Target, a toxin from Idiomarinaceae (possibly a single domain of it): MRIKISPLAKNDIKAIARYTEQRWGRSKRQSYLKALDSRIMQLADFPESGVACDEILPNYRKLSFNQHLIFYRRLNVESLLIVRILHQSMDVKL

Starting design, a minibinder of 90 residues: SRYLRILIELQEAEMEMMIEGEAEEGEGFSEDVANYKRFFRRIHEAEDVEALLRVYEELYALAKNPEFRQLLGEFIRVLREERRRREREA

Folding the sequences together gives this model.
Amino acid sequence: MRIKISPLAKNDIKAIARYTEQRWGRSKRQSYLKALDSRIMQLADFPESGVACDEILPNYRKLSFNQHLIFYRRLNVESLLIVRILHQSMDVKL
Amino acid sequence: SRYLRILIELQEAEMEMMIEGEAEEGEGFSEDVANYKRFFRRIHEAEDVEALLRVYEELYALAKNPEFRQLLGEFIRVLREERRRREREA
């Protein structure tokens, strides 16, 4: 199974990197991003490891990673799409 | 509100994926993308299911490209189901 990352999920990762470095420094940012990448790559072997979240969108799954939720779905027979990586406390009026 | 915010974020990601993959192919695609961008603020400002459904229905009425219409139709279907679910709970 291949992992594809949506354009907005790439931006989510960049925002997480900036936040983590600003808050805890470069060393912590590097280890956090490595752990995040490792968790995402594990979905290639275990695509069903996330929790189904049909109450939001059909065929979506969410996987917890620290304070974030990784939202993903199958893109095609060979690929999973990481759609967004959103903070768990996302309940904001924007 | 959390449901709606997450839904908007995920639907935007789906739309951007479709747009990136359709480099000016098909009749009406550029026009449909332009309309989506004009409605972008209204999508993100929607505060309830009815408001968001109204915006997507307007976009669908303008849409000419089949893939664009198909994706909007899926968005509309999700919101109509959520509206029905809330009516049953009322």
């Amino acid at each position: 199974m291949r992992i594809k990352i949506s354009p907005l999920a790439k931006n989510d990762i960049k925002a997480i990197a900036r936040y983590t470095e600003q808050r805890w420094g470069r060393s912590k940012r590097q280890s956090y991003l490595k752990a995040l990448d490792s968790r995402i790559m594990q979905l290639a072997d275990f695509p069903e490891s996330g929790v189904a979240c049909d109450e939001i969108l059909p065929n979506y799954r969410k996987l917890s990673f620290n304070q974030h939720l990784i939202f993903y779905r199958r893109l095609n027979v060979e690929s999973l799409l990481i759609v967004r990586i959103l903070h768990q406390s996302m309940d904001v009026k924007l | 509100s959390r449901y709606l915010r997450i839904l908007i974020e995920l639907q935007e990601a789906e739309m951007e994926m479709m747009i990136e993959g359709e480099a000016e192919e098909g009749e009406g695609f550029s026009e449909d993308v332009a309309n989506y961008k004009r409605f972008f603020r209204r999508i993100h400002e929607a505060e309830d299911v009815e408001a968001l459904l109204r915006v997507y229905e307007e976009l669908y009425a303008l849409a000419k490209n089949p893939e664009f219409r198909q994706l909007l139709g899926e968005f509309i279907r999700v919101l109509r189901e959520e509206r029905r679910r809330r009516e049953r709970e009322a």

The site centered on a hydrophobic patch formed by target loop residues I56, L57 and Y60 and strand residues F71, V83 and L86, bordered by R73 and R84. Binder helix 1 laid I6, L7 and L10 on this patch and paired E9 and E14 with the arginines, while its far end reached target P7, L8 and L81. Nothing here was measured; all structures and outcomes were computed predictions. Each trial made replacements in the parent, meaning the best design up to that point.

Trial 1 made Y3->W + E14->R, and scoring suggested far poorer binding. In the parent, binder Y3 rested on target I56, while binder E14 formed a hydrogen bond with target Y60 and a salt bridge with R73. The variant could not be placed reliably on the target. An arginine facing R73 would plausibly be repelled, though the bulkier tryptophan may have contributed. The parent was kept.

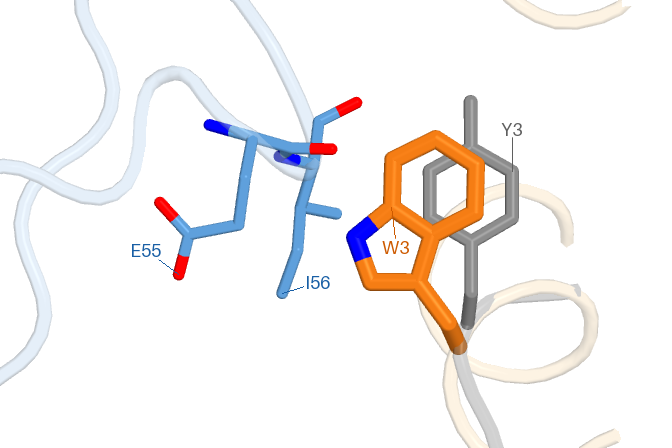
Y3->W near target E55 and I56, with the variant laid onto the parent's pose, the old side chain in gray, the new one in orange and target residues in blue. These views use one predicted model apiece and draw its polar contacts as dashes; a bond that most other predictions lack is treated as absent in the text.

Trial 2 scored E12->L + R86->E; the predicted verdict was beneficial. Binder E12 had packed against target L8, which the new leucine only grazed, and position 86 in helix 4 had no lasting contact before or after. These contacts did not explain the gain, and neither replacement could be credited alone. Both were carried forward.

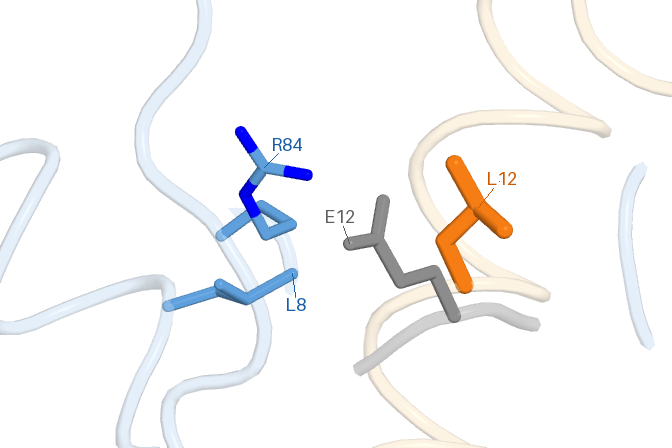
E12->L beside target L8 and R84.

In trial 3 the binder was altered by M17->E + E20->A, and its predicted grip was greatly loosened. Binder M17 had lain against target S6, P7 and L81, and binder E20 against P7. No dependable pose emerged afterward. A charge on this largely nonpolar surface, the shorter side chain at position 20, or both could have been responsible. The pair was dropped.

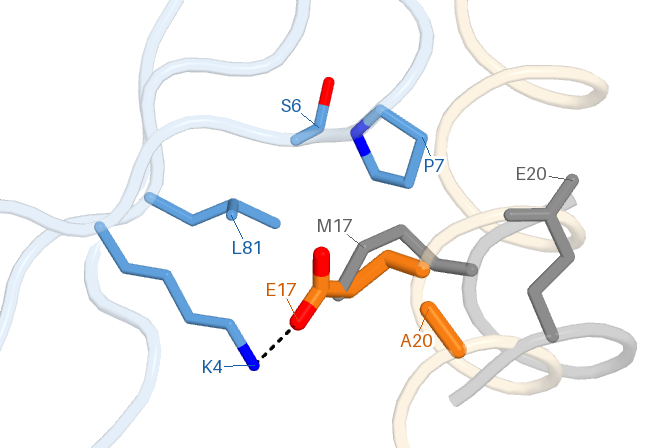
M17->E + E20->A with target K4, S6, P7 and L81.

As for R2->S in trial 4, predicted binding suffered. In the parent, R2 of the binder's opening loop leaned on target V92. Serine made no stable contact, and binder V78 also lost touch with target P58. The short side chain probably lacked the reach to hold this edge of the site, and R2 stayed.

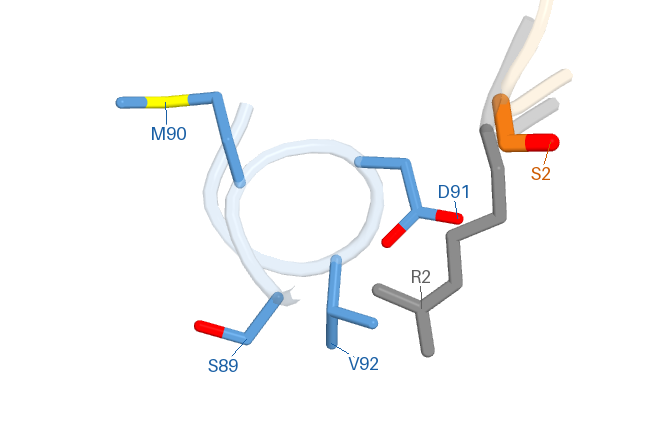
R2->S beside target S89, M90, D91 and V92.

The G28->D mutant of trial 5 looked like an improvement in the prediction. Neither residue at this binder loop position held a contact with the target. Elsewhere, the backbone of binder L4 gained a hydrogen bond to target D91, and binder R5 and I6 met target M90 and L86, respectively. Binder E9 lost its backbone hydrogen bond to target R84, and binder A13 and M17 came away from target L8 and P7. The effect was presumably indirect, perhaps through the loop's shape. This variant became the parent.

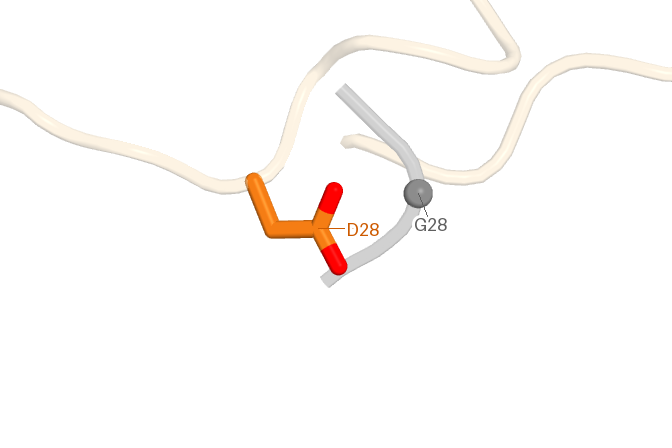
G28->D with the old binder laid onto the new pose and no target residue near enough to draw.

Scoring M17->E alone in trial 6 suggested much poorer binding. Methionine had packed against target L81; glutamate still touched L81, reached P7 and formed a salt bridge with K4. That ion pair apparently could not repay the cost of stripping water from a carboxylate beside nonpolar side chains. M17 was retained.

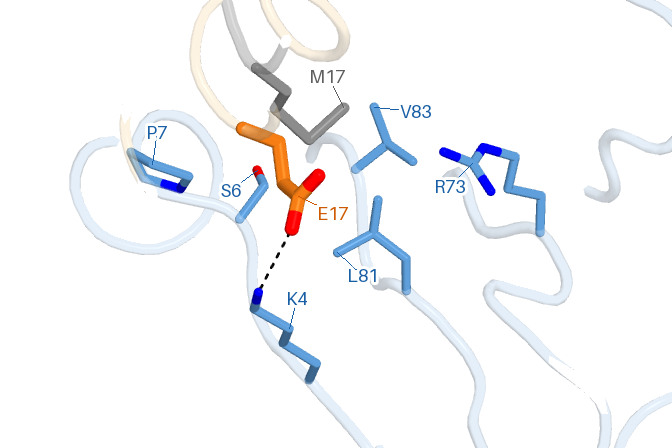
M17->E among target K4, S6, P7, R73, L81 and V83.

Trial 7 scored E20->A alone; the computed verdict was strongly detrimental. Binder E20 had only brushed target P7, and alanine had no steady partner. So faint a contact did not account for so large a loss, although other contacts shifted, with binder I6 leaving target L86 and binder E9 leaving target M90. The parent stood.

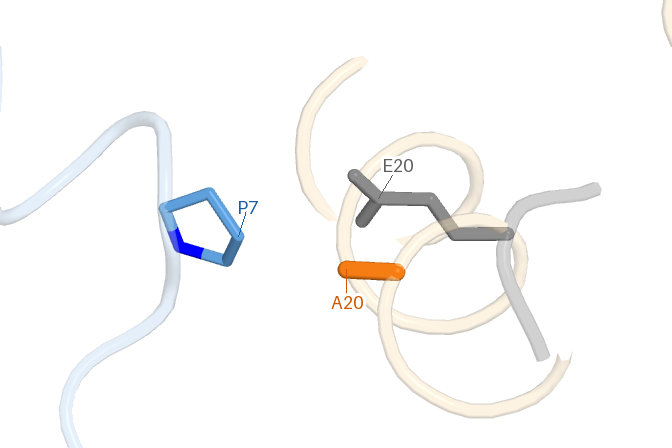
E20->A near target P7.

Trial 8 altered the binder by Y3->K + L10->W, which sharply loosened its modelled grip. Binder Y3 had contacted target E55, I56 and L94, while binder L10 sat mid-site against L57, Y60, F71 and R84. The variant had no trustworthy pose. Tryptophan may have been too large for that space, but its effect could not be separated from losing the tyrosine. Neither replacement was kept.

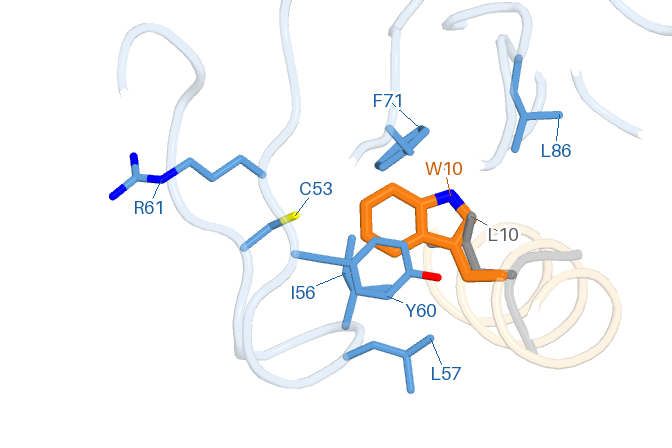
L10->W with the variant laid onto the parent's pose, among target I56, L57, Y60, F71 and L86.

With E9->D + M17->E in trial 9, predicted binding suffered badly, and the pair was discarded. The parent's E9 formed a salt bridge with target R84 and touched M90, and its M17 covered target L81. The variant's position on the target was uncertain. Because M17->E had been very damaging alone, this trial said little about aspartate at position 9.

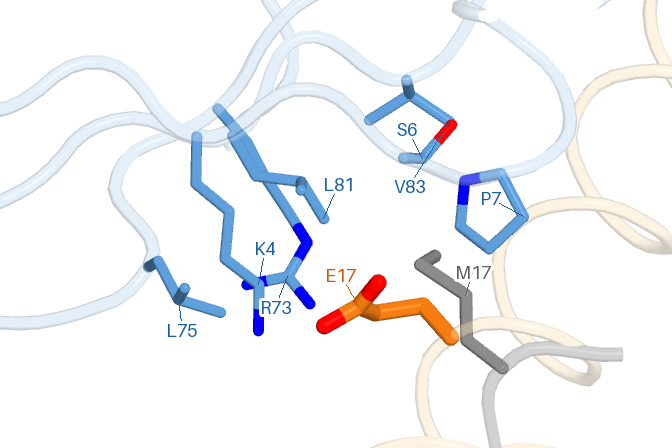
M17->E with nearby target residues, including K4, P7, L75 and L81.

Trial 10's Y3->H + M17->Q mutant looked like a long step backward in the prediction and was set aside. Histidine kept target I56 but not E55 or L94, and glutamine lay against target P7 and L81. Even an uncharged polar side chain might suit position 17 poorly, though the smaller ring at position 3 could also have explained the loss.

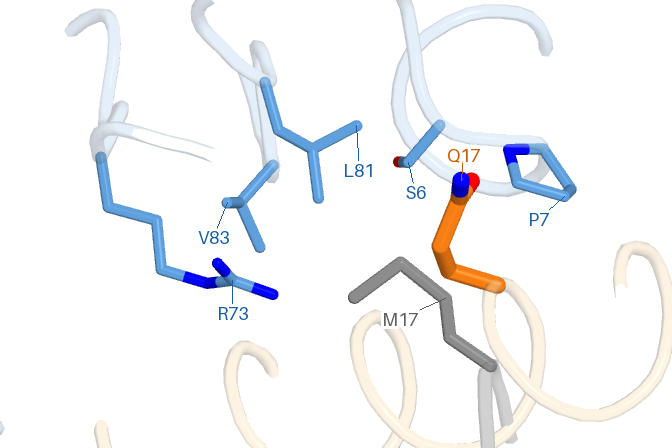
M17->Q beside target S6, P7, R73, L81 and V83.

Scoring E9->D by itself in trial 11 suggested far weaker binding. Where binder E9 had engaged target R84 and M90, the variant gave no credible arrangement of the complex. Aspartate keeps the charge but is one methylene shorter and less favorable in a helix, so reach or helix stability probably mattered. E9 stayed.

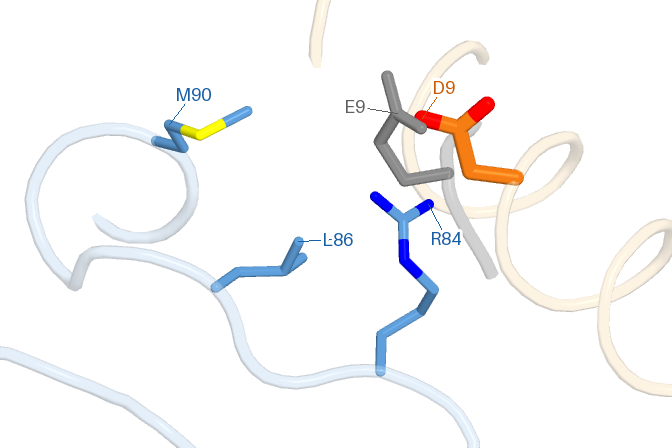
E9->D near target R84, L86 and M90.

Trial 12 scored R2->V + L10->M; the predicted verdict was severely detrimental. In this parent, R2 touched target K93 and L10 occupied the central patch. The variant could not be positioned with confidence. Flexible methionine might have fitted less snugly than leucine, but removing R2 had already hurt once, so the cause remained open. The parent was unchanged.

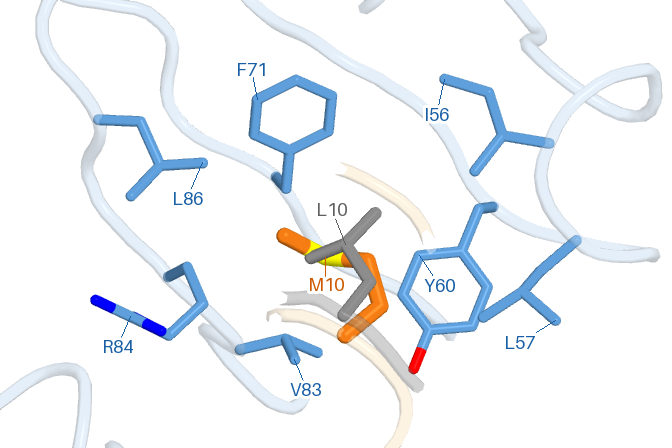
L10->M amid target I56, L57, Y60, F71, V83, R84 and L86.

In trial 13 the binder was altered by Y3->E, and its computed grip slackened greatly. Tyrosine had packed against target E55, I56 and L94, whereas glutamate held on to nothing. A new hydrogen bond from binder R2 to the backbone of target Q88 did not compensate. Losing the ring and placing an acid near target E55 were both plausible costs. Y3 was kept.

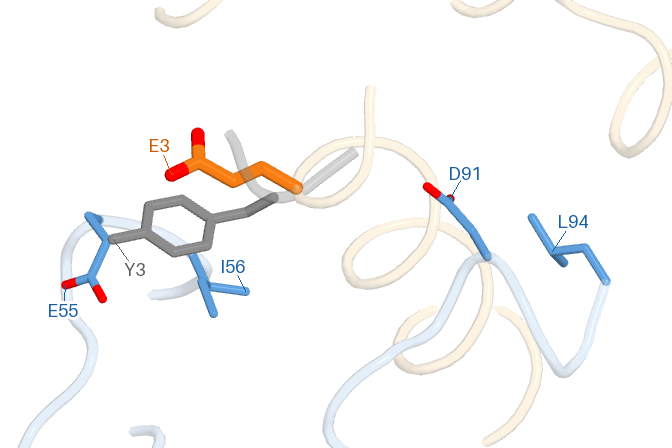
Y3->E beside target E55, I56, D91 and L94.

On the matter of A13->G in trial 14, predicted binding was essentially unaffected. Alanine had rested on target R84, while glycine lightly skimmed S6, L8, V83 and R84. Binder E9 gained contacts with target R84 and L86, and binder Q11 and F75 lost theirs with target L57. The methyl group seemed dispensable, but with no clear gain the parent remained.

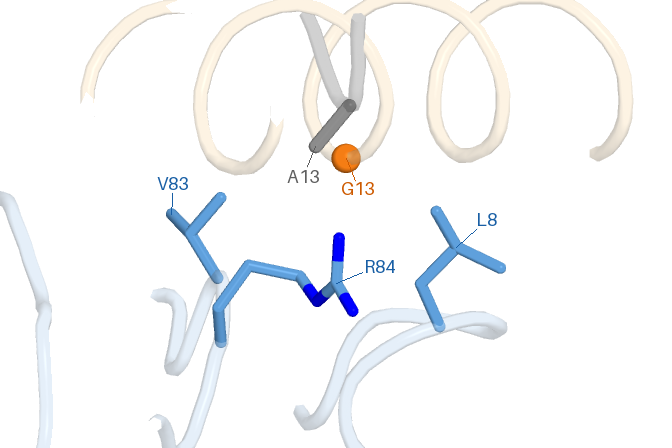
A13->G facing target L8, V83 and R84.

The Y3->N + E16->Q mutant of trial 15 looked like a step backward as modelled. Asparagine traded the tyrosine's packing for hydrogen bonds to the backbone of target M90 and V92. Binder E16 had scarcely reached target L8, and glutamine settled on P7 instead. The new polar contacts may have been a poor exchange for the ring, although neither replacement was isolated. Both were dropped.

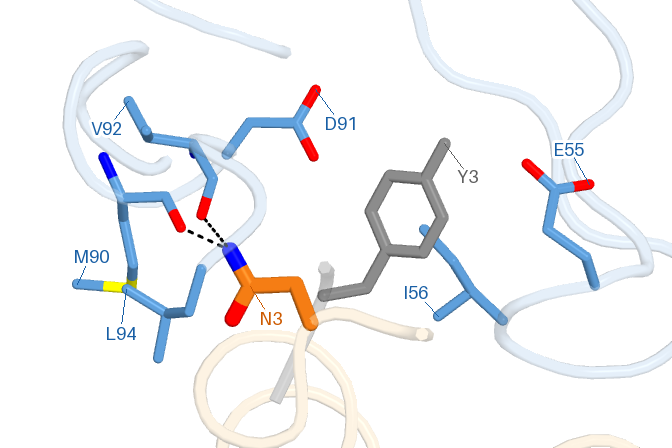
Y3->N with target E55, I56, M90, D91, V92 and L94.

Scoring E14->Q in trial 16 pointed to much poorer binding. Binder E14 had packed against and hydrogen-bonded to target Y60 while pairing with R73, and the variant yielded no reliable pose. Glutamine is similar in size and can still form hydrogen bonds, so the negative charge was probably what counted. This agreed with trial 1, and E14 was retained.

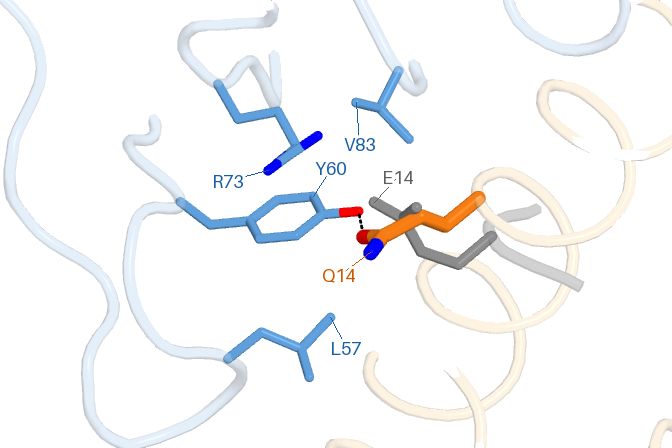
E14->Q near target L57, Y60, R73 and V83.

Trial 17 altered the binder by Y3->D + F75->L, leaving its predicted grip far looser. Of the tyrosine's target partners, aspartate kept only I56. In helix 4, binder F75 had touched target L57, which leucine did not steadily reach. Each replacement removed an aromatic ring and some packing, so either could have contributed. The parent was kept.

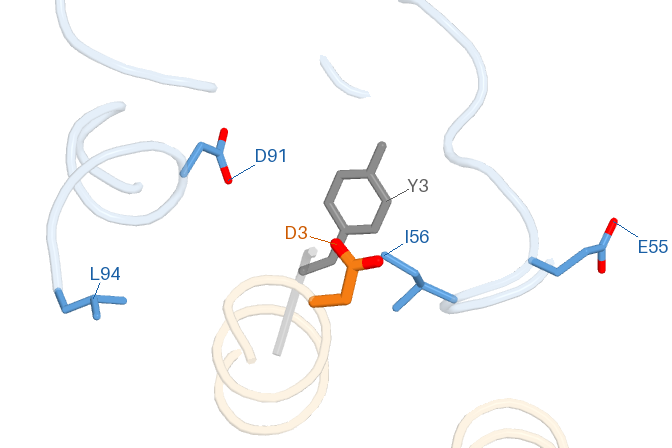
Y3->D next to target E55, I56, D91 and L94.

With E74->I + E81->R in trial 18, predicted binding improved. Neither glutamate in binder helix 4 had made a lasting contact. Now I74 packed against target P58, and R81 donated a hydrogen bond to the backbone of target D54. Isoleucine suits a nonpolar proline ring, and a positive charge plausibly suited the acidic D54 and E55, though the two contributions were not separated. Both replacements were carried forward, despite binder L4 losing its bond to target D91 and binder L10 its contact with target L57.

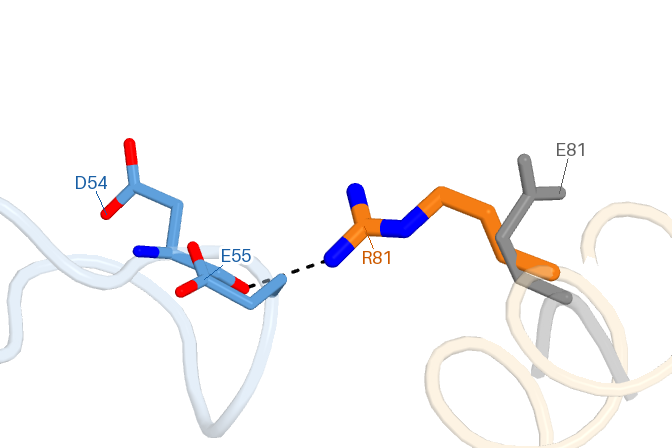
E81->R beside target D54 and E55.

Trial 19 scored E9->D + A61->G; the computed verdict was heavily detrimental, and neither was adopted. Binder D9 kept the salt bridge to target R84 but lost the packing on M90, while position 61 in helix 3 had no stable contact either way. Glycine may have destabilized that helix, but E9->D had been very costly alone, suggesting that the salt bridge was not all that glutamate supplied.

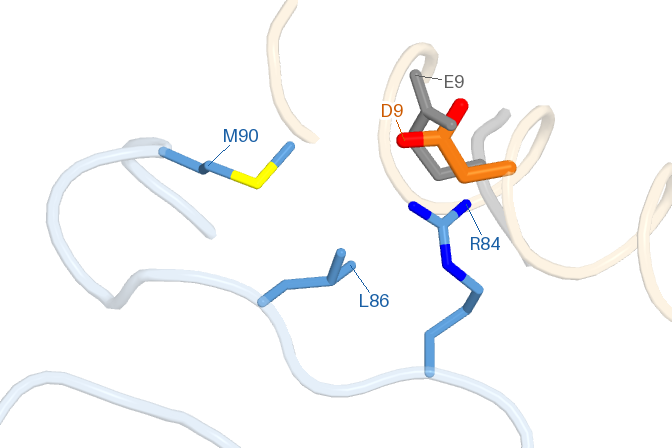
E9->D facing target R84, L86 and M90.

The best design overall came from trial 18 and carried E12->L + G28->D + E74->I + E81->R + R86->E. It was predicted to bind far better than the starting design, with moderate confidence in its modelled interface.

Final sequence: SRYLRILIELQLAEMEMMIEGEAEEGEDFSEDVANYKRFFRRIHEAEDVEALLRVYEELYALAKNPEFRQLLGIFIRVLRRERRREEREA

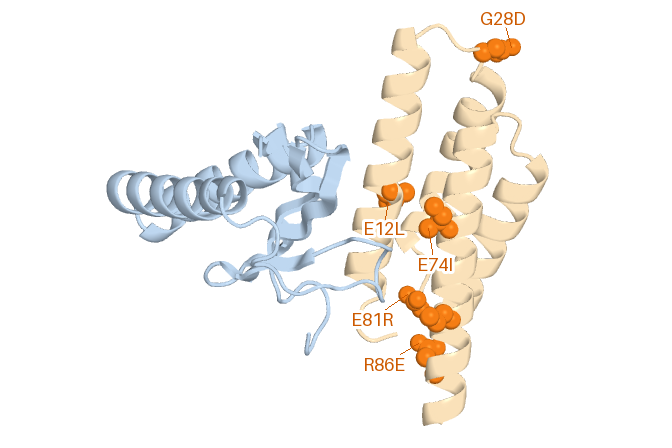
The whole final complex, with the target pale blue, the binder pale orange and side chains that differ from the start as orange spheres.

Against this target, the predictions favored a helix with a hydrophobic center and glutamates on either side. Binder I6, L7 and L10 covered the patch around target I56, Y60 and F71, although only L10 was varied, and never alone. Binder E9 and E14 paired with target R84 and R73, and even shortening the first or neutralizing the second was very costly. At the ends, the predictions preferred tyrosine at binder position 3 against target I56, methionine at 17 against target L81, arginine over serine at 2, and glutamate over alanine at 20. From binder helix 4 they favored I74 and R81 together on the target loop from D54 to P58, alongside F75 on target L57.

The predictions argued against acids at binder positions 3 and 17, and every variant that replaced Y3, L10 or E14 fared worse. A new salt bridge or hydrogen bond did not guarantee better predicted binding, and G28->D and E20->A showed that positions with little or no target contact could still matter.